# Side-chain choices in a nanobody against a BrnT family toxin

The target is a bacterial BrnT family toxin: MKIEFDSNKSEKNSQERGLPFDNVKAFDWQTAVIIPDVRFDYPEPRLTATGFIDERLYVICFTLIAQGISVISFRKANKREVKKYEQQKSFSR

The starting binder is a 115-residue nanobody: QLQLVESGGGLVQAGGSMRLSCAASRNITLDLVGWHRQAPGKQRELVAKIQYIFTLYADSVKGRFTISRDNTKNTVYLQMNSLKVEDTAVYYCAAWDHRPEKTYWGQGTQVTVSS

Folding the sequences together gives this model.
């Protein structure tokens, strides 16, 4: 899967959060919970994925590209997002 | 509300192929959609799921089953190849909607694999 991102956004995220966007390569997409980001009427669909890197949940905001994703933002999951992860994961059981 | 209607089940010989269809009452492009199955005396289990480009398969069906979606028909498919007697079950289409946060289920379609 191809992973694209803006290098300036990745650098800023690394400086502010300690999370360069390259770390998205370790994200567990198979068990991730993915929902549409409906906060705005975007020209292209935006999605949020909540999933594990190692033992911790993170949230990735992204768009789809031909053979992968384009990363918009990357951060640790908050309490509400952890709860939503647990609710959707029951679908897979 | 979301309605799901399964079709394509029936009787098939072991080693054969079958395709299940799940027609949705609305656009499901953004929804998590999956196939579950329940054999007699067993718990319902996930077989395959699809959301956008992301797919996941149960280990027991990897390499034999393929989930796909036709967004123009609001339909999700399960292509089942190299069928085994242990694939015999009622197959349910399910979709998880984020608004409301709820799982919707079809009524199921029987798949019977004879040896």
């Amino acid at each position: 899967m191809k992973i694209e991102f803006d290098s300036n956004k990745s650098e800023k995220n690394s400086q502010e959060r300690g999370l360069p966007f390259d770390n998205v390569k370790a994200f567990d997409w198979q068990t991730a919970v993915i929902i549409p980001d409906v906060r705005f009427d975007y020209p292209e669909p935006r999605l949020t994925a909540t999933g594990f890197i190692d033992e911790r949940l993170y949230v990735i905001c992204f768009t789809l590209i031909a053979q992968g994703i384009s990363v918009i933002s990357f951060r640790k999951a908050n309490k509400r997002e952890v709860k939503k992860y647990e609710q959707q994961k029951s679908f897979s059981r | 509300q979301l309605q799901l209607v399964e079709s394509g089940g029936g009787l098939v010989q072991a080693g054969g192929s079958m395709r299940l269809s799940c027609a949705a009452s609305r656009n499901i492009t953004l929804d998590l959609v999956g196939w579950h199955r329940q054999a007699p005396g067993k718990q319902r289990e996930l077989v395959a799921k699809i959301q956008y480009i992301f797919t996941l398969y149960a280990d027991s069906v990897k390499g034999r089953f393929t989930i796909s979606r036709d967004n123009t028909k609001n339909t999700v498919y399960l292509q089942m190849n190299s069928l085994k007697v242990e694939d015999t079950a009622v197959y349910y289409c399910a979709a998880w909607d984020h608004r409301p946060e709820k799982t919707y289920w079809g009524q199921g379609t029987q798949v019977t694999v004879s040896s």

Numbering runs sequentially along each chain, without an antibody numbering scheme. Every structure and outcome here is computed, and nothing has been measured.

The site has a largely hydrophobic middle, formed by target strand residues Val33 to Pro36, Leu47, Phe62 and Leu64, bordered by Met1 and the helical Trp29 and Gln30. The binder's CDR2 loop covers much of this surface, while CDR1 and CDR3 meet target Pro36. The target's C-terminal tail lies against the side of the nanobody, placing its Phe91 among residues from CDR1, CDR3 and the framework.

Each variant is made from the best design so far, called the incumbent, and is compared with it.

## Around the target's strands and tail

The CDR2 edit F54Y makes the modelled interaction weaker, and the starting design remains the incumbent. Binder Phe54 sits among target Met1, Trp29, Ile34 and Phe62, a nonpolar cluster well suited to a phenyl ring. Tyrosine adds a hydroxyl that needs both room and a hydrogen-bond partner, and the cluster may offer neither. This is an inference, since the variant cannot be placed reliably on the target.

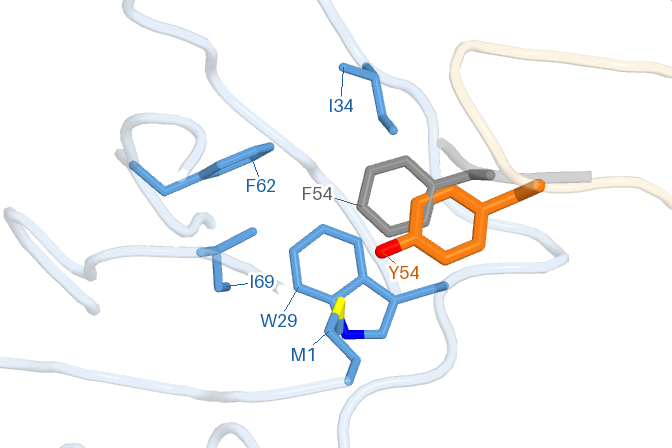
F54Y is shown with the old side chain in gray, the new one in orange, and target Met1, Trp29, Ile34, Phe62 and Ile69 in blue. Each close-up shows one of several predicted models, with close polar atoms joined by dashes; the text counts only contacts that most of the models share.

Together, W96T and H98L are computed to be strongly unfavorable. In the incumbent's CDR3, Trp96 lies against target Ile35, Gln88 and Phe91, while His98 covers target Ile35 and Pro36. The edits remove both rings, probably giving up broad surfaces that span the gap from strand to tail. No dependable pose emerges, and the loss cannot be divided between the edits.

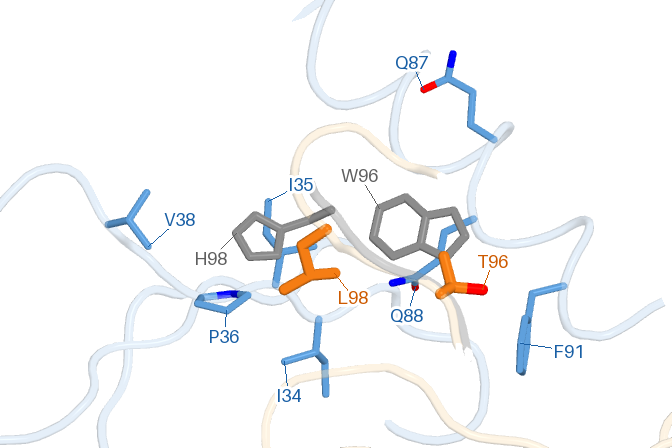
W96T and H98L are overlaid on the incumbent's pose, near target Ile35, Pro36, Gln88 and Phe91.

The variant carrying K49Y and F54V is far inferior by the score. Binder Lys49 originally hydrogen-bonds to target Ser92, and binder Phe54 fills the cluster around target Trp29. A rigid tyrosine may not reproduce lysine's reach, and valine is probably too short to stand in for the ring. With the new pose uncertain, either edit or both could be responsible.

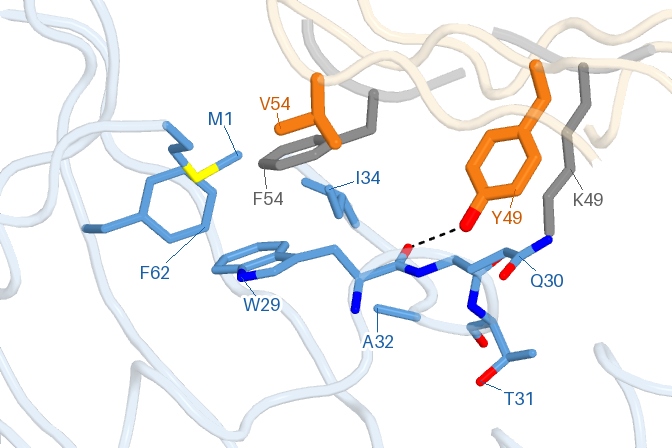
K49Y and F54V appear with target Met1, Trp29, Gln30, Ile34 and Phe62.

With G34S and K49Y, the modelled interaction gets much weaker. Binder Gly34 only grazes target Phe91, but its lack of a side chain may leave space for that ring. Serine could intrude there while tyrosine disturbs the bond to target Ser92. The prediction settles on no clear arrangement, and although both pairs containing K49Y fare badly, neither isolates it.

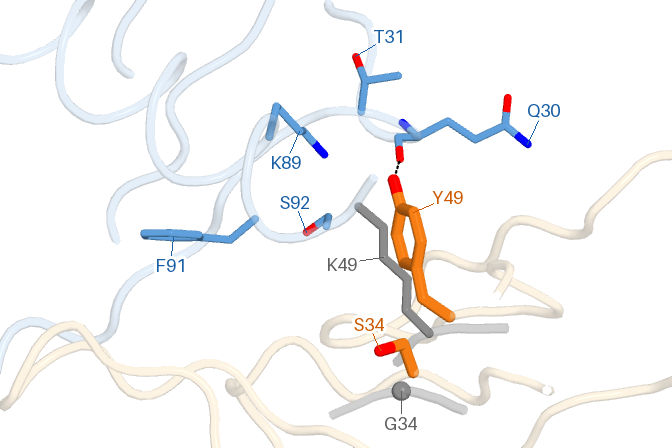
G34S and K49Y are drawn beside target Gln30, Lys89, Phe91 and Ser92.

## The rim and the contacts inside it

R99K leaves the modelled interaction essentially unchanged and is not carried forward. Binder Arg99, in CDR3, just brushes target Val38, and lysine keeps the positive charge without finding a lasting partner. Elsewhere, binder Leu30 gains contact with target Leu47, while binder Ile53 and Phe54 lose target Gly68 and Phe62, respectively. Contacts can therefore shift without any clear change in outcome.

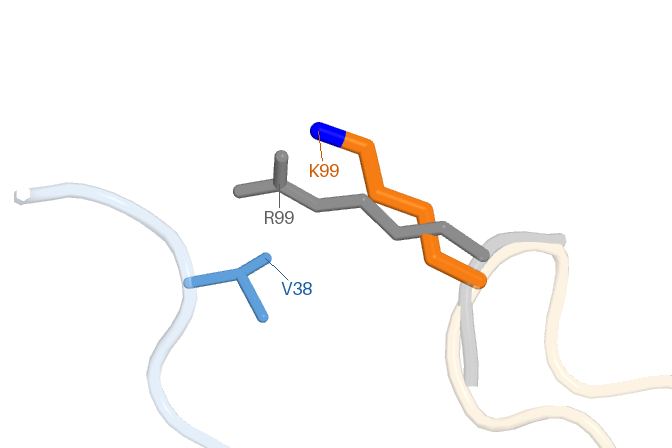
R99K is shown next to target Val38.

In CDR1, L32H is computed to be unfavorable. Binder Leu32 rests against target Gln88 and Phe91, offering an aliphatic surface to the tail's aromatic ring. Histidine is flatter and more polar, so it may fit this spot less well, though no trustworthy pose is available to confirm that.

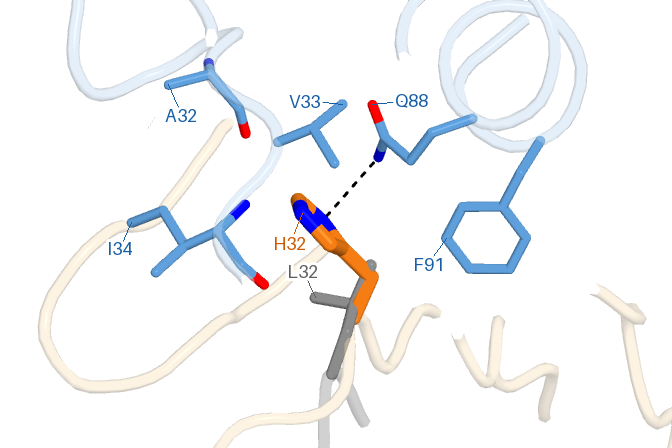
L32H appears among target Val33, Ile34, Gln88 and Phe91.

On its own, K49S makes the modelled interaction much weaker. Serine can form hydrogen bonds, but it is probably too short to reach target Ser92 as binder Lys49 does. The new contacts are unresolved. This single edit does show that position 49 matters in itself, which makes K49Y a plausible contributor to the earlier losses.

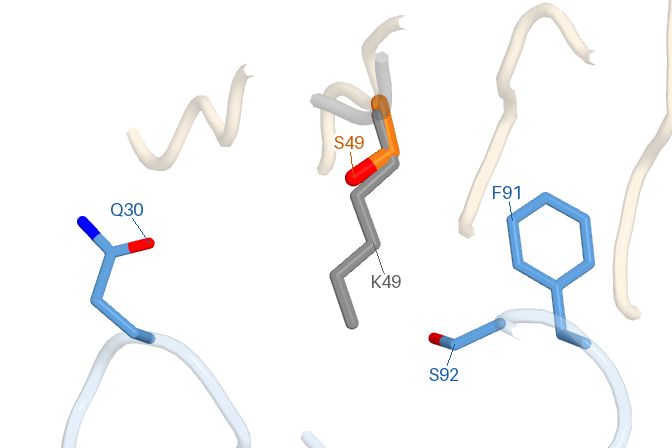
K49S is drawn with target Gln30, Phe91 and Ser92.

The L56I variant is inferior by the score. Binder Leu56 leans on Gln30 in the target's helix. Isoleucine has the same size but branches closer to the backbone, which could alter that packing or the shape of CDR2. Its placement is too uncertain to tell these explanations apart.

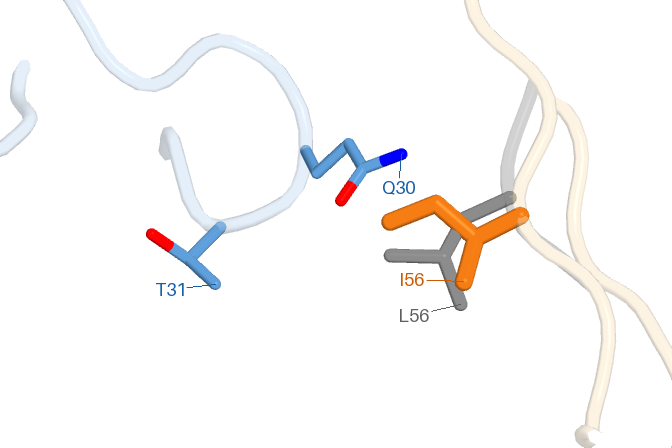
L56I is shown beside target Gln30 and Thr31.

Q51L is computed to be highly unfavorable. Binder Gln51 both touches target Ile34 and hydrogen-bonds to its backbone. A leucine side chain cannot make that bond, and the variant has no well-defined pose. The likely lesson is that even a hydrophobic strand has polar backbone groups, which need partners when a binder covers them.

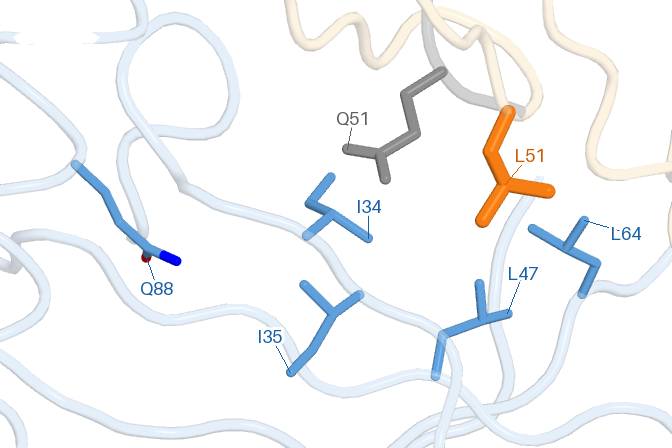
Q51L appears with target Ile34, Ile35, Leu47 and Leu64.

## The edges near target Lys84 and Pro36

E101L is about level with the incumbent by the score, so the starting design stays. Binder Glu101, in CDR3, forms a salt bridge with target Lys84, whereas leucine lies against target Gln87. Either the new packing offsets the lost charge pair, or the pair contributes little, as is common when water competes for both charges.

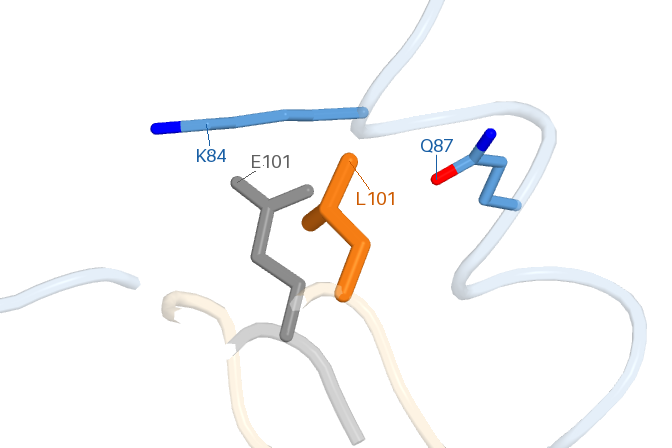
E101L is drawn near target Lys84 and Gln87.

With L30S, the modelled interaction gets much stronger, and this variant becomes the incumbent. Both leucine and serine at this CDR1 position touch target Pro36, so the contacts alone do not explain the gain. One possibility is that a small side chain lets the loop settle against the rigid proline with less crowding.

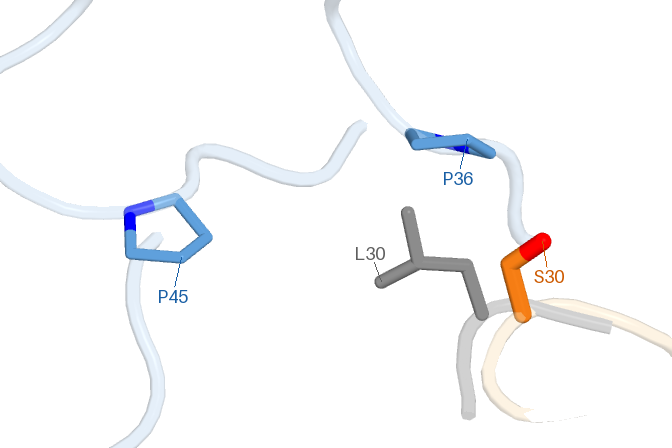
L30S is shown with target Pro36 and Pro45.

Adding T55I and E101D is computed to be favorable, and both join L30S in the incumbent. Binder Thr55 skims target Gln30, while isoleucine there has no persistent partner. At binder position 101, the shorter aspartate gives up the salt bridge and packing with target Lys84 and meets target Gln88 instead. Binder Ile53 also gains contact with target Met1. The benefit could arise in CDR2, CDR3 or both, since neither edit is tested alone.

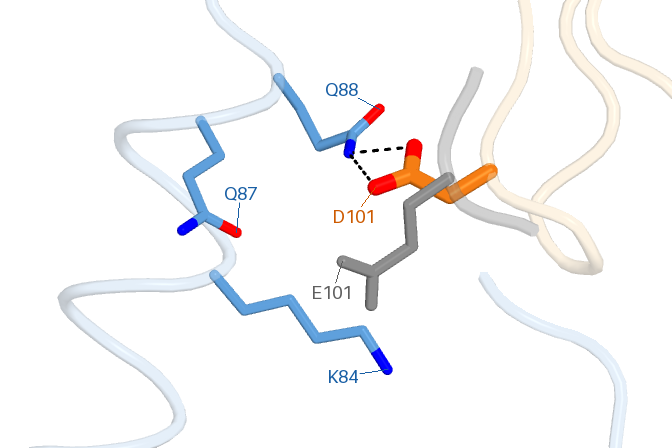
E101D appears beside target Lys84, Gln87 and Gln88.

## CDR1 and CDR3 between strand and tail

The W96Y variant is inferior to this incumbent by the score. Binder Trp96 now touches target Val33 on the strand as well as Gln88 and Phe91 on the tail. Tyrosine keeps the tail contacts but loses Val33, suggesting that the larger indole is better able to span both surfaces. A new salt bridge from binder Asp101 to target Lys84 does not make up the difference.

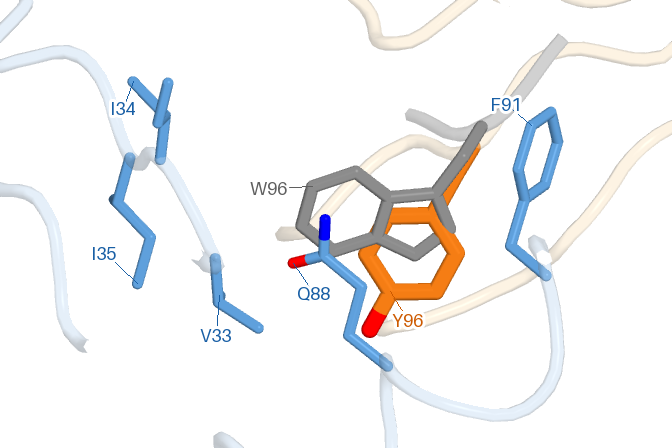
W96Y is drawn among target Val33, Ile35, Gln88 and Phe91.

S30Y makes the modelled interaction much weaker. Binder Ser30 sits against target Pro36, but tyrosine loses that contact and only grazes target Pro45. Binder Trp96 picks up target Ile35 without rescuing the variant. Since serine outranks both leucine and tyrosine, position 30 appears to have little room for bulk.

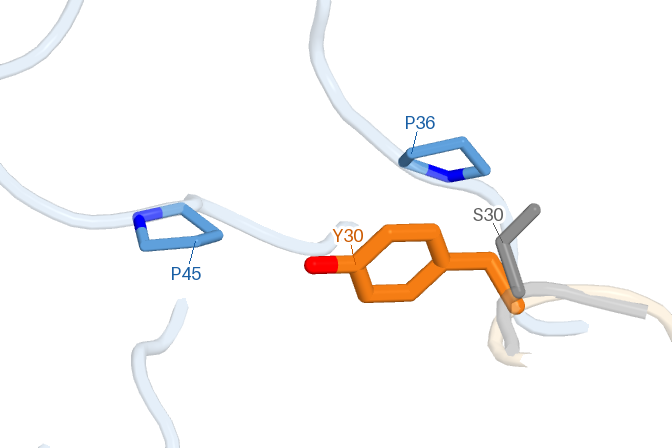
S30Y is shown near target Pro36 and Pro45.

The combination of L32G and W96Y is computed to be unfavorable. Removing the side chain of binder Leu32 reduces its packing with target Phe91 to a glancing touch. Binder Tyr96 again lacks the contact with target Val33, and binder Asp101 again pairs with target Lys84. Because W96Y alone is already unfavorable, any separate cost of glycine is unclear.

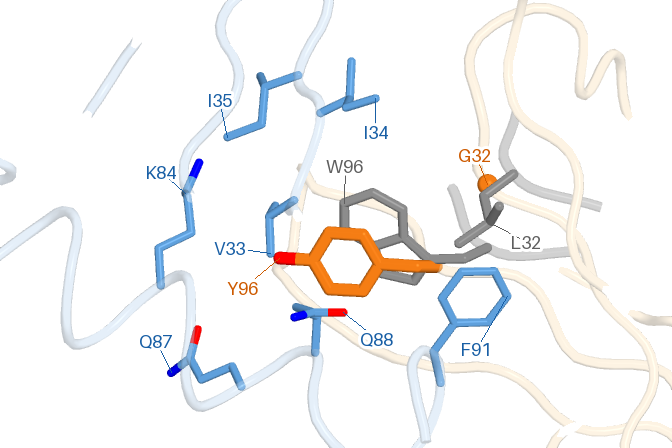
L32G and W96Y appear with target Val33, Lys84, Gln88 and Phe91.

R99M is superior by the score and is carried into the incumbent. Neither arginine nor methionine at this binder position holds a steady contact with the target, so direct packing does not account for the result. Lysine makes no clear difference here, which suggests that removing the positive charge may help, perhaps because the target's C-terminal region is rich in basic residues.

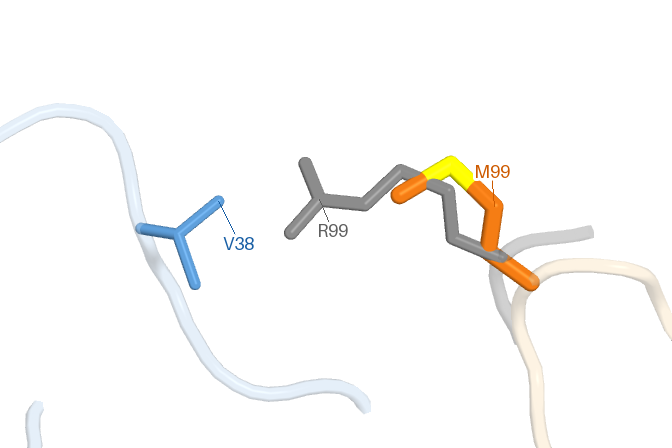
R99M is drawn beside target Val38.

## The packing around target Phe91 and Ile34

When Y52F accompanies W96Y, the modelled interaction gets much weaker. Binder Phe52 retains the tyrosine's contacts with target Ile34, Leu47 and Leu64 and adds Pro36. Binder Tyr96 keeps target Phe91 but exchanges Val33 and Ser90 for Gln88.

The tail contacts also rearrange. Binder Lys49 stops packing against target Ser92, and binder Asp101 loses both target Gln88 and a hydrogen bond to the backbone of target Lys89. In return, binder Leu32 and Leu46 reach target Gln88 and Ser92, respectively, and binder His36 bonds to the backbone of target Phe91. The loss exceeds that of W96Y alone, but the incumbent has changed in between, so Y52F cannot simply be blamed for the difference.

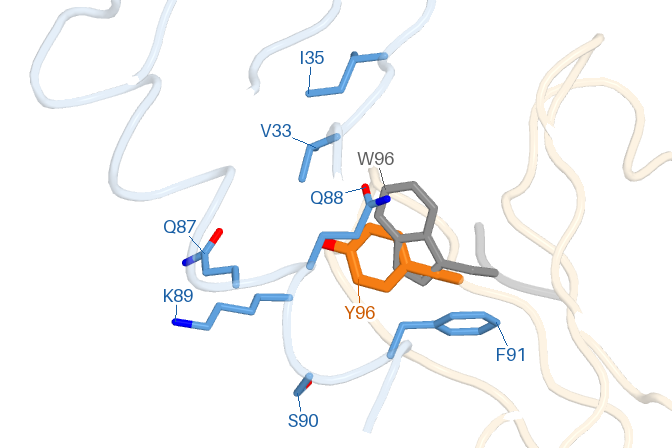
W96Y is shown with target Val33, Gln88, Lys89, Ser90 and Phe91.

G34M is computed to be unfavorable. Binder Gly34 lies just within reach of target Phe91, whereas methionine makes no stable contact of its own. Binder Leu32, His36 and Lys49 all lose their packing against that ring. The glycine probably provides space for Phe91, and a side chain there may push the ring away from its other partners.

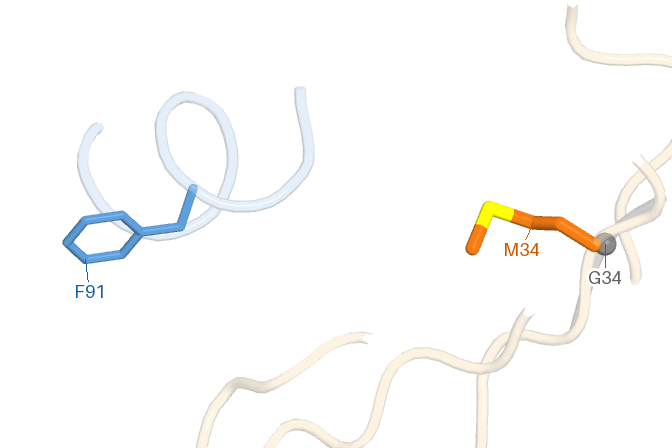
G34M appears next to target Phe91.

The variant with F54L and W96L is far inferior by the score. Binder Leu54 keeps target Trp29 and Ile34 but no longer reaches Met1 or Phe62. Binder Leu96 holds target Phe91 and loses Val33 and Ser90. Binder Lys49 also loses its packing on the tail, and binder Asp101 its bond to the backbone of target Lys89.

New hydrogen bonds from binder His36, Lys49 and Asp101 to the tail do not compensate. Hydrophobic character without the size and shape of the rings seems insufficient, although the two edits cannot be weighed separately.

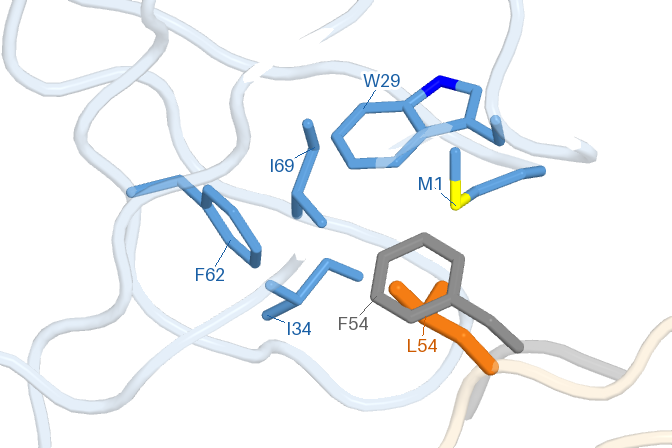
F54L is drawn among target Met1, Trp29, Ile34 and Phe62.

## The interface as a whole

The best design carries L30S, T55I, R99M and E101D. Its modelled interaction is much stronger than that of the start, and its interface is predicted with confidence.

Its sequence is: QLQLVESGGGLVQAGGSMRLSCAASRNITSDLVGWHRQAPGKQRELVAKIQYIFILYADSVKGRFTISRDNTKNTVYLQMNSLKVEDTAVYYCAAWDHMPDKTYWGQGTQVTVSS

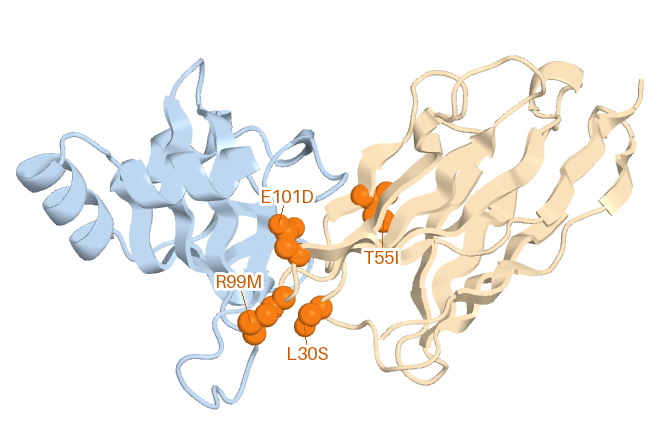
The whole complex is shown with the target in pale blue, the binder in pale orange, and the side chains changed by L30S, T55I, R99M and E101D as orange spheres.

On the target's strands, the predictions favor a largely hydrophobic CDR2 with a well-placed polar group. Binder Phe54 supplies a plain aromatic ring to the cluster around target Trp29, and binder Tyr52 and Ile53 cover the neighboring surface around target Leu64. Binder Gln51 provides an amide for the backbone of target Ile34.

At the tail, they favor a pocket for target Phe91, with a large indole at binder position 96, a nonpolar leucine at 32 and the space left by glycine at 34. Binder position 49 is best served by the long, polar lysine, which in the best design bonds to the backbones of target Gln30 and Ser92.

At the edges, the preferred binder residues are a small serine at 30 and an uncharged methionine at 99. Binder Ile55 and Asp101 are supported only as a pair, and the salt bridge to target Lys84 appears dispensable. The predictions argue against adding bulk at binder positions 30 or 34, shrinking Trp96 or Lys49, adding polarity at 32 or 54, changing the branching of Leu56, and trading the amide of Gln51 for a nonpolar group.